Mutating a nanobody against a bacterial HIT domain protein

The target was a bacterial HIT domain-containing protein, and the binder was a nanobody of 113 residues.

Target sequence: MKSDPKECLYCQNNETLHNLMIEFAELSVSRVFLFKEQTYRGRCLVAYKDHANDLNELSDEDRNAFMEDVTRVTRAMQKAFNPEKINYGAYSDKLSHLHFHLAPKYVDGPDYGGTFQMNPGKVYLTDAEYQELIEAVKKEL

Starting design: EVQLVESGGGVVQPGGSLRLSCVASRITKIPAFMAWYRQTPGNQRDWLATIYLNGVAFYADSVKGRFTVSRDNAKNTVYLQMNSLRPEDTALYYCRDSLRNYWGQGTLVTVSS

Structure prediction before any mutation:
Amino acid sequence: MKSDPKECLYCQNNETLHNLMIEFAELSVSRVFLFKEQTYRGRCLVAYKDHANDLNELSDEDRNAFMEDVTRVTRAMQKAFNPEKINYGAYSDKLSHLHFHLAPKYVDGPDYGGTFQMNPGKVYLTDAEYQELIEAVKKEL
Amino acid sequence: EVQLVESGGGVVQPGGSLRLSCVASRITKIPAFMAWYRQTPGNQRDWLATIYLNGVAFYADSVKGRFTVSRDNAKNTVYLQMNSLRPEDTALYYCRDSLRNYWGQGTLVTVSS
Repeated sequence: MKSDPKECLYCQNNETLHNLMIEFAELSVSRVFLFKEQTYRGRCLVAYKDHANDLNELSDEDRNAFMEDVTRVTRAMQKAFNPEKINYGAYSDKLSHLHFHLAPKYVDGPDYGGTFQMNPGKVYLTDAEYQELIEAVKKEL
Repeated sequence: EVQLVESGGGVVQPGGSLRLSCVASRITKIPAFMAWYRQTPGNQRDWLATIYLNGVAFYADSVKGRFTVSRDNAKNTVYLQMNSLRPEDTALYYCRDSLRNYWGQGTLVTVSS
């Protein structure tokens, strides 16, 4: 299935995107965001820089670069937040623009041992707190 | 560097209640992610509850319905209300700033007849 860039929140950089997440970095082929819902403390997203609908649309070179960007963010999150695991989710039924959710999991936090909830809707922070989380990750990129 | 001090521990009979406090000092910002843990000798610290700055809380299954975490941000204090206490709740109780990984010294709770 192909989607229209003019209807894509990442391509349009629209108000819906800004309500959901905060962009804080650009890597080799990716844009990196902090998700505003923070049930999984430090949760980030990594979106491919261009409108691609799936991993299989990328050349081998671009796919490898994208996954290197994902792992670079993983390493930064591990240093910043010391999670037990990072859960990765690439669910694009509703939004086809290639992106990964990186959800930190803590042995002593919610949902460890199960799947992370895509849209828990429970934990939102102040702007200052979002910037504190962002600076913690950026420092390690 | 944040300093966390727990208080309110003591000896209580089974079925009793205690309210623990954790006061945060030496802070420039109110800690957004605060948690309670407990530890028995020879064991790892067990997570009990987490409370976020906005008051949303999460609980371990072992204490759901019996323990309630709350906070008073004006006083930089987080509370753990413990009801229906059992001998198995005997432990050293800690609070933690989860983002910065700072721990308090702990307060002892003993539940015995």

Residues are numbered sequentially along each chain, without an antibody numbering scheme. All structures and binding changes here came from computer prediction, and none was measured.

The starting design sat across several target loops and a helical stretch. In CDR1, A32 lay against target E129, and F33 against target R41, L125 and L133. In CDR2, Y52 hydrogen-bonded to the backbone of target T39, L53 touched target E129, and F58 covered target P110 and V123. Framework residues Y37 and W47 hydrogen-bonded to target D108. In CDR3, R96 and R100 formed salt bridges with target D108 and E132, respectively, while L99 nestled among target R41, F81, E132 and L133.

Each variant was built from and compared with the parent sequence, meaning the best design up to that point.

1. F33Y added a hydroxyl to the CDR1 ring that rested on target R41, L125 and L133. With this mutation, binding was predicted to be better, and the variant became the parent sequence. Y33 kept only the R41 contact, and binder L99 lost its packing on target F81, E132 and L133, so the contacts did not explain the gain.

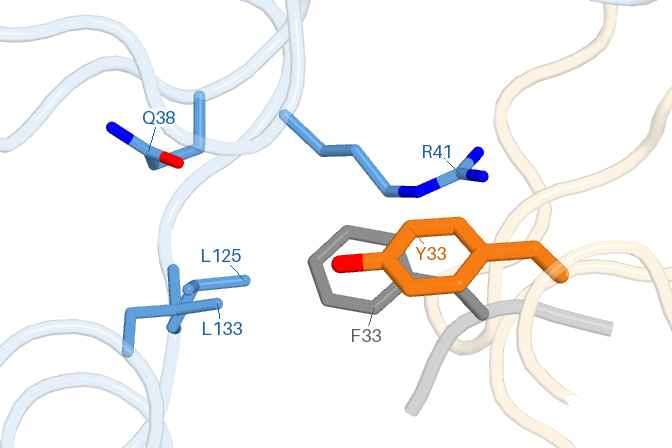
F33Y near target Q38, R41, L125 and L133, with the old side chain gray, the new one orange and target residues blue. Each close-up shows one of several predicted models, with close polar atoms joined by dashes; the text follows the consensus of the predictions, so the two can differ.

2. Consider K29N, which replaced a CDR1 lysine salt-bridged to target E132. It worsened predicted binding greatly and was dropped. N29 only grazed target T126, A128 and E129. The nanobody shifted, gaining some contacts but losing those of V56 with target K122 and V123. Asparagine may have been too short to grip the target from here.

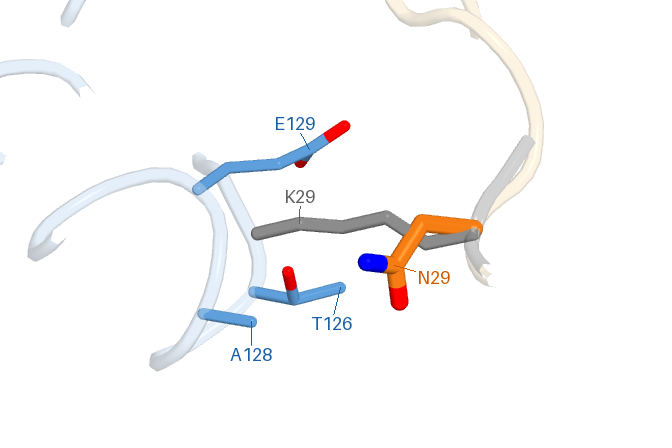
K29N near target T126, A128 and E129, with the old binder laid onto the new pose.

3. N54E changed a CDR2 asparagine that hydrogen-bonded to the backbone of target K122. Modelled with the target, the variant was seemingly a far weaker binder and was discarded. It had no reliable pose. Glutamate is longer and lacks the amide's hydrogen-bond donor, so it probably could not reproduce that bond.

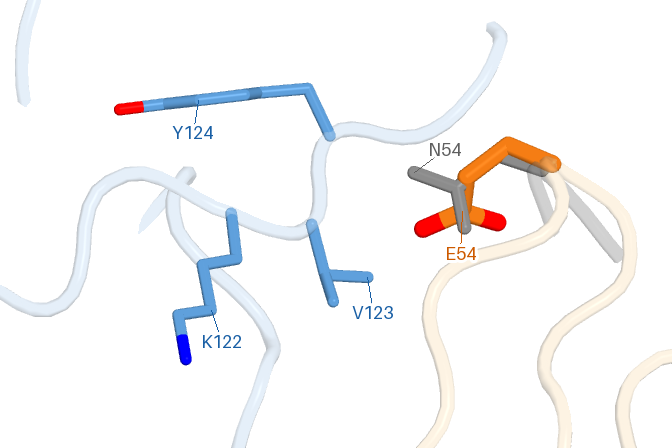
N54E near target K122, V123 and Y124, with the variant laid onto the earlier pose.

4. V56N put a polar amide in place of a CDR2 valine lying against target K122 and V123. The predicted outcome was a large loss of affinity, and the parent sequence stayed. The complex could not be modelled with confidence. In this parent's pose, the valine's nonpolar contact may have been needed.

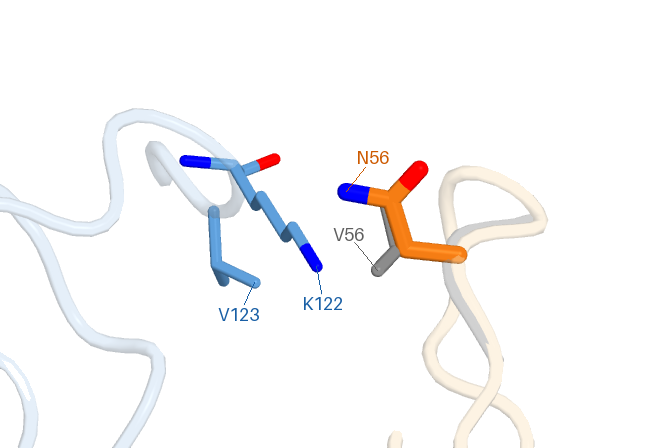
V56N near target K122 and V123, with the variant laid onto the earlier pose.

5. L53R exchanged a CDR2 leucine that only brushed target E129. Once it was made, binding was expected to be better, and the mutation was carried forward. R53 formed a salt bridge with E129, which plausibly drove the gain. The pose also moved: binder Y33 gained a hydrogen bond to the backbone of target Q38 and packing on target V123 and L125, while the losses included the bridge from binder K29 to target E132.

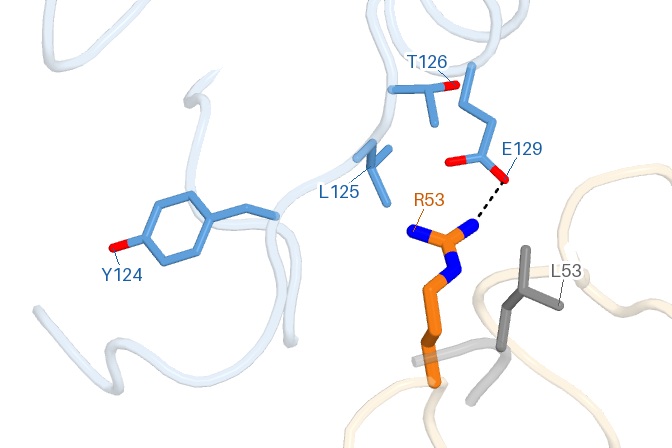
L53R near target Y124, L125, T126 and E129.

6. Take R53Y, which put an aromatic ring in place of the arginine paired with target E129. It sharply worsened computed binding and was rejected. No trustworthy pose emerged, probably because neutral tyrosine could not keep the salt bridge.

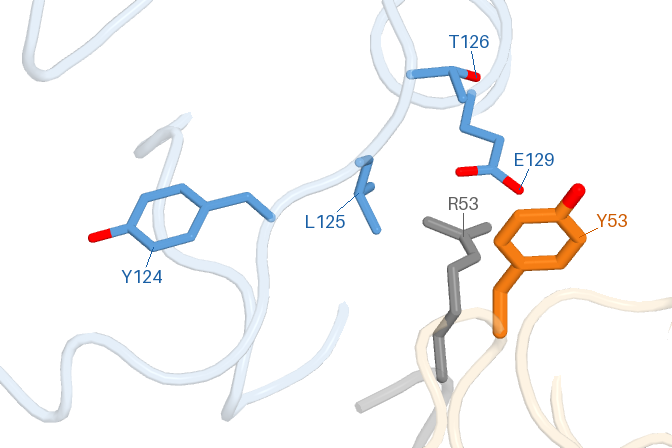
R53Y near target Y124, L125, T126 and E129.

7. K29S, A32G and T50I came together. K29 had rested on target T126, A32 had skimmed target L125 and E129, and T50 in CDR2 had hydrogen-bonded to the backbone of target D108. The modelled variant appeared to bind far more weakly, and none of the mutations was kept. The G32 backbone bonded to target E129, but S29 and I50 made no lasting contact. Losing the threonine hydroxyl or the lysine's reach could have mattered, though the effects could not be separated.

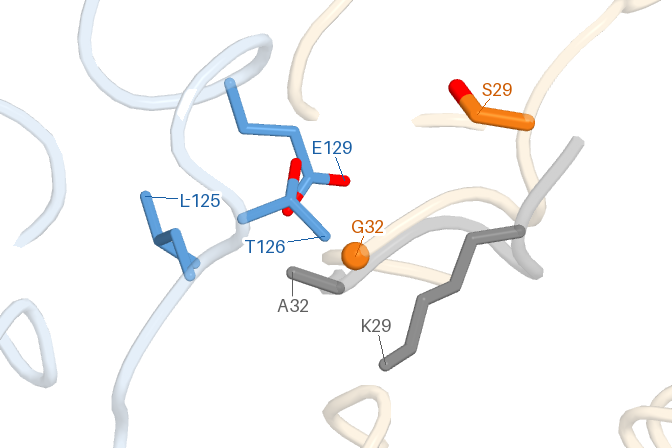
A32G and K29S near target L125, T126 and E129.

8. R53I placed a branched hydrocarbon where arginine bridged to target E129. The prediction was a steep loss of affinity, so R53 remained. No dependable pose was found. As with leucine and tyrosine, the likely shortcoming was the lack of a positive charge to meet the glutamate.

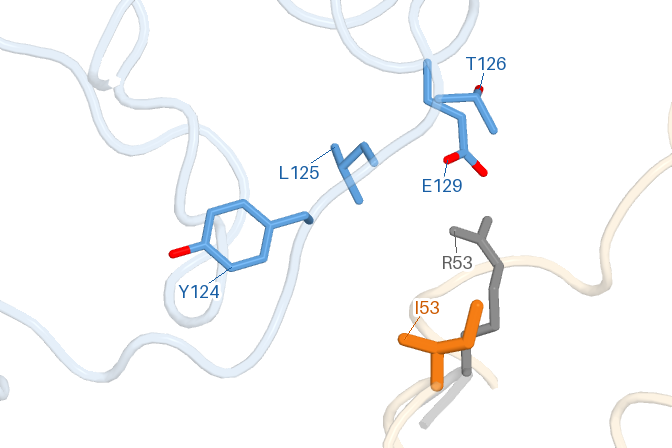
R53I near target Y124, L125, T126 and E129.

9. V56N was tried again, now in a parent sequence carrying R53, where V56 had no consistent target contact. Here binding was predicted to be better, and the mutation was adopted. N56 touched target K122 only lightly, too little to explain the gain. The valine no longer had packing to lose, which may be why the same mutation fared differently in variant 4.

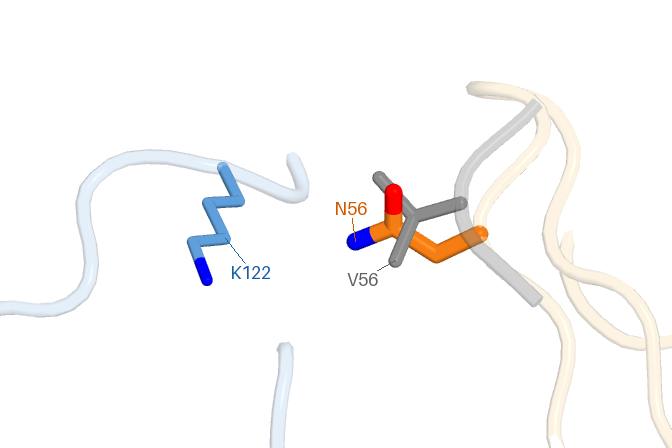
V56N near target K122.

10. Consider N54Y, N56Y and L99Y together. N54 had bonded to the backbone of target K122, N56 had grazed that residue, and L99 had lain against target E129 and L133. The set greatly worsened predicted binding and was abandoned. No convincing pose remained. The bulky rings may have crowded the interface, but no single one could be blamed.

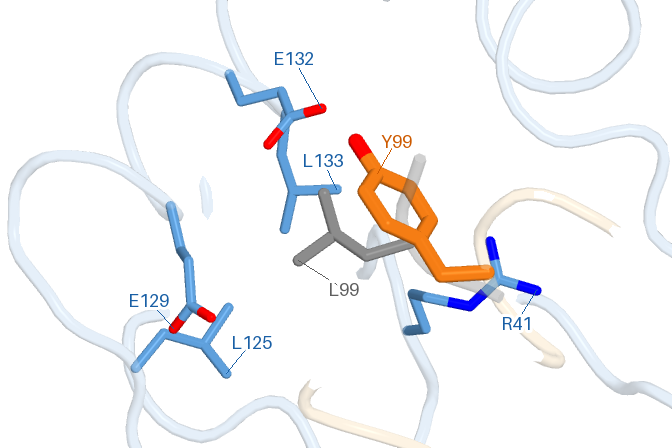
L99Y near target R41, L125, E129, E132 and L133.

11. Y33D replaced the tyrosine that bonded to the backbone of target Q38 and pressed on target R41, V123 and L125. In the model, this seemed a much weaker binder, and Y33 was retained. The variant had no reliable pose. Although aspartate might have paired with R41, it was probably too short and too polar to stand in for the ring.

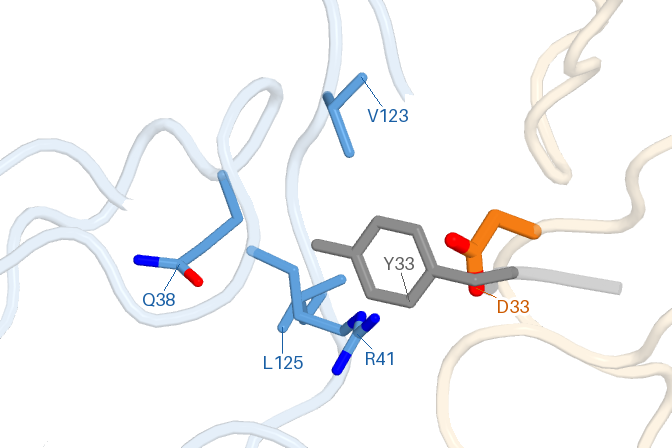
Y33D near target Q38, R41, V123 and L125.

12. R53K, R96N and R100K changed the arginines that bridged to target E129, D108 and E132, respectively. R96 also sat near the like charge of target R41. The predicted outcome was a large loss of affinity, and all three arginines stayed. The complex could not be placed confidently. N96 gave up the charge, and the lysines lacked arginine's broad hydrogen-bonding group, so any of these could have contributed.

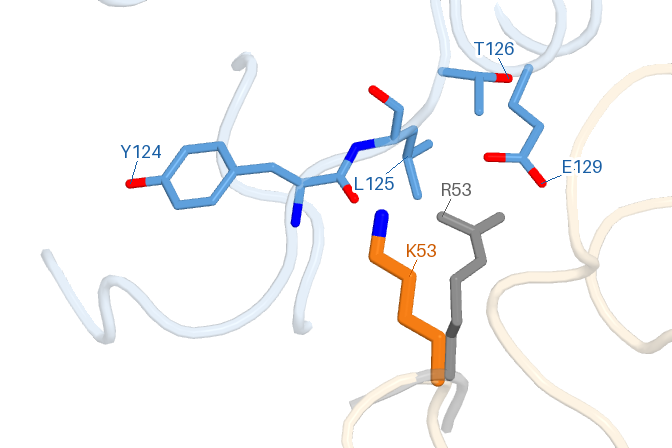
R53K near target Y124, L125, T126 and E129, with the variant laid onto the earlier pose.

13. L99D introduced an acid where a CDR3 leucine lay against target E129 and L133. With it, binding was expected to be far poorer, and the parent sequence stood. No credible pose was obtained. Aspartate presumably lost the nonpolar fit against L133 and was repelled by the target's nearby glutamates.

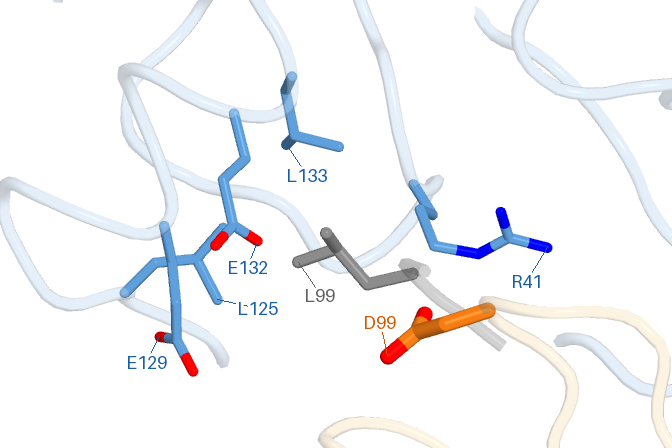
L99D near target R41, L125, E129, E132 and L133.

14. Take N54K, which lengthened and charged the side chain bonded to the backbone of target K122. It worsened computed binding severely and was set aside. K54 found no stable partner, and the pose moved, pulling binder Y52 from target T39 and P110, and binder L99 from target L133. Since glutamate had also fared badly, the position seemed to need a short neutral amide more than either charge.

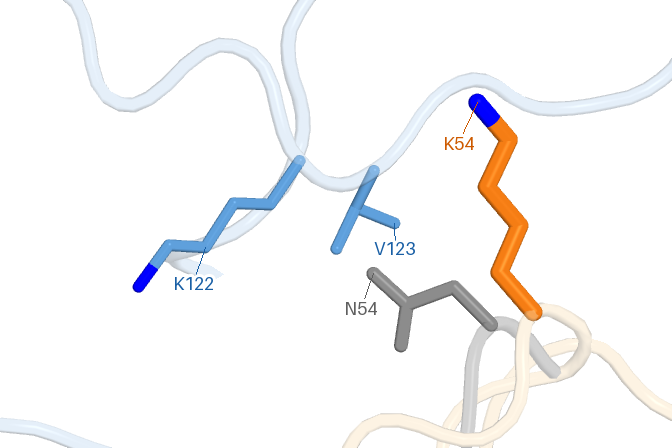
N54K near target K122 and V123.

15. K29Y, I30P and Y52W were combined. K29 and I30 had only skimmed target T126 and E129, respectively, while Y52 had bonded to the backbone of target T39 and rested on target P110 and V123. The modelled variant was seemingly a stronger binder and became the parent sequence. Y29 settled against target T126, and P30 still only brushed target E129. W52 gave up the hydrogen bond but spread across target T39, P110, K122 and V123. Binder Y37 and S98 gained contacts with target D108, as did F58 with target G109. Broader aromatic packing may have helped, but no mutation could be credited alone.

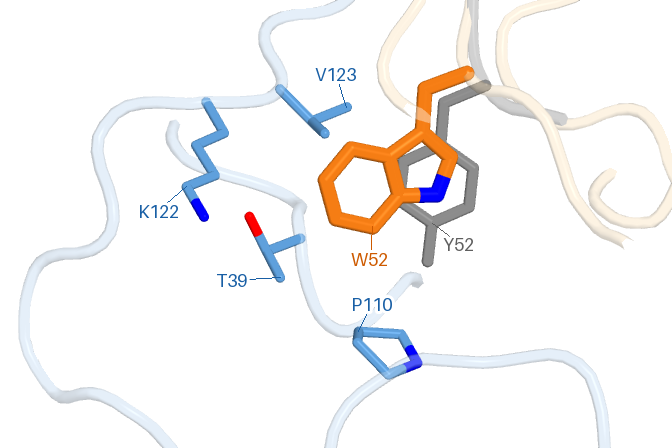
Y52W near target T39, P110, K122 and V123.

16. A32F enlarged a CDR1 alanine in light contact with target L125 and E129. The prediction was a heavy loss of affinity, so A32 was kept. F32 made no steady contact, and the nanobody moved, separating its Y33, Y37 and W52 from target V123, D108 and K122, respectively. There was probably no room for a ring in the parent's pose.

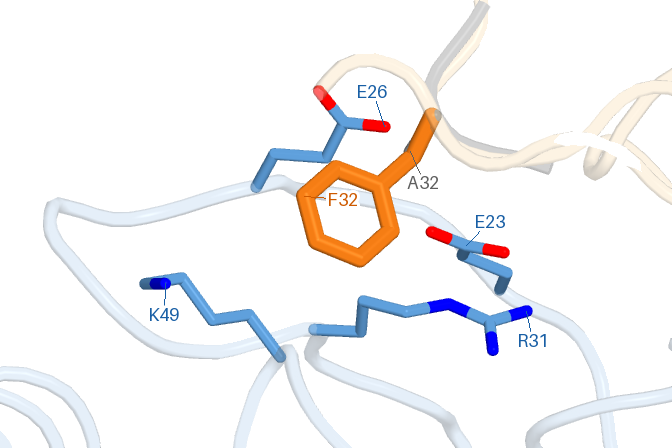
A32F with target E23, E26, R31 and K49, the old binder laid onto the new pose.

17. P30V, Y33F and N56T were made together. P30 and N56 had lightly touched target E129 and K122, respectively, and Y33 had bonded to the backbone of target Q38 while packing on target R41, V123 and L125. With these mutations, binding was predicted to be poorer, and they were not kept. V30 still grazed E129, T56 had no steady contact, and F33 kept the packing without the hydrogen bond. The missing hydroxyl was a plausible cause, in line with variant 1, though it was not isolated here.

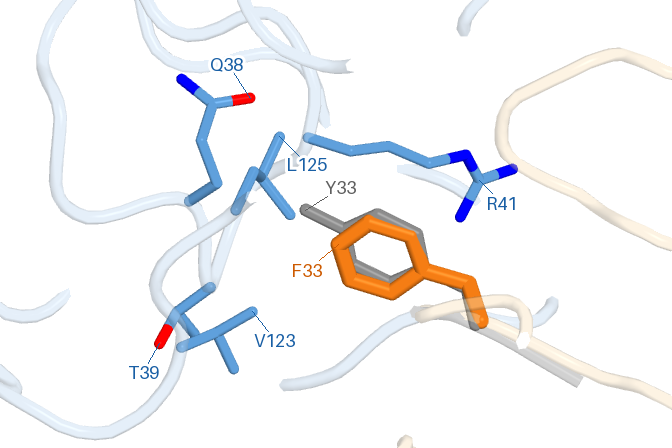
Y33F near target Q38, T39, R41, V123 and L125.

The best design was variant 15, carrying K29Y, I30P, F33Y, Y52W, L53R and V56N. Its interface was modelled with confidence, and it was predicted to bind far better than the starting design.

Final design: EVQLVESGGGVVQPGGSLRLSCVASRITYPPAYMAWYRQTPGNQRDWLATIWRNGNAFYADSVKGRFTVSRDNAKNTVYLQMNSLRPEDTALYYCRDSLRNYWGQGTLVTVSS

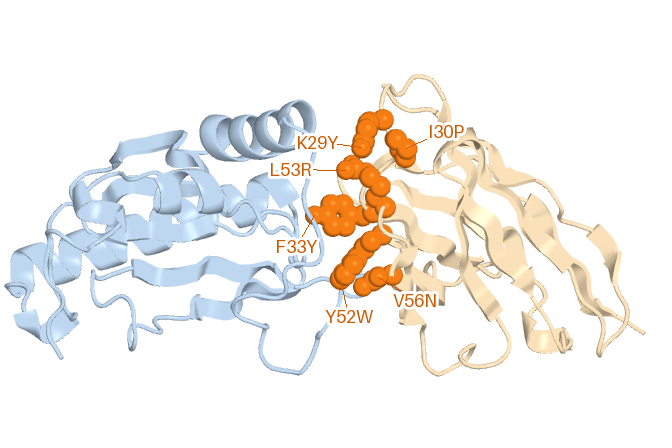
The whole final complex, with the target pale blue, the binder pale orange and side chains that differ from the start as orange spheres.

Against this target, the predictions favored positive charges facing its acidic residues: binder R53 at E129, R96 at D108 and R100 at E132. The evidence was clearest for R53, since the other two were changed only in combination. Target D108 also drew hydrogen bonds from binder Y37, T50 and S98.

The predictions further favored binder side chains that matched the neighboring surface: tyrosine at 33 to cover target R41, V123 and L125 and reach the Q38 backbone, asparagine at 54 for the target K122 backbone, and leucine at 99 against target L133. Aromatic Y29 on target T126 and W52 around target P110 and V123 were favored as a set with P30, while the value of N56 depended on the parent sequence. On these predictions, a binder should avoid uncharged residues at 53, long charged ones at 54, aspartate at 33 or 99, a bulky ring at 32 and, less certainly, a short side chain at 29.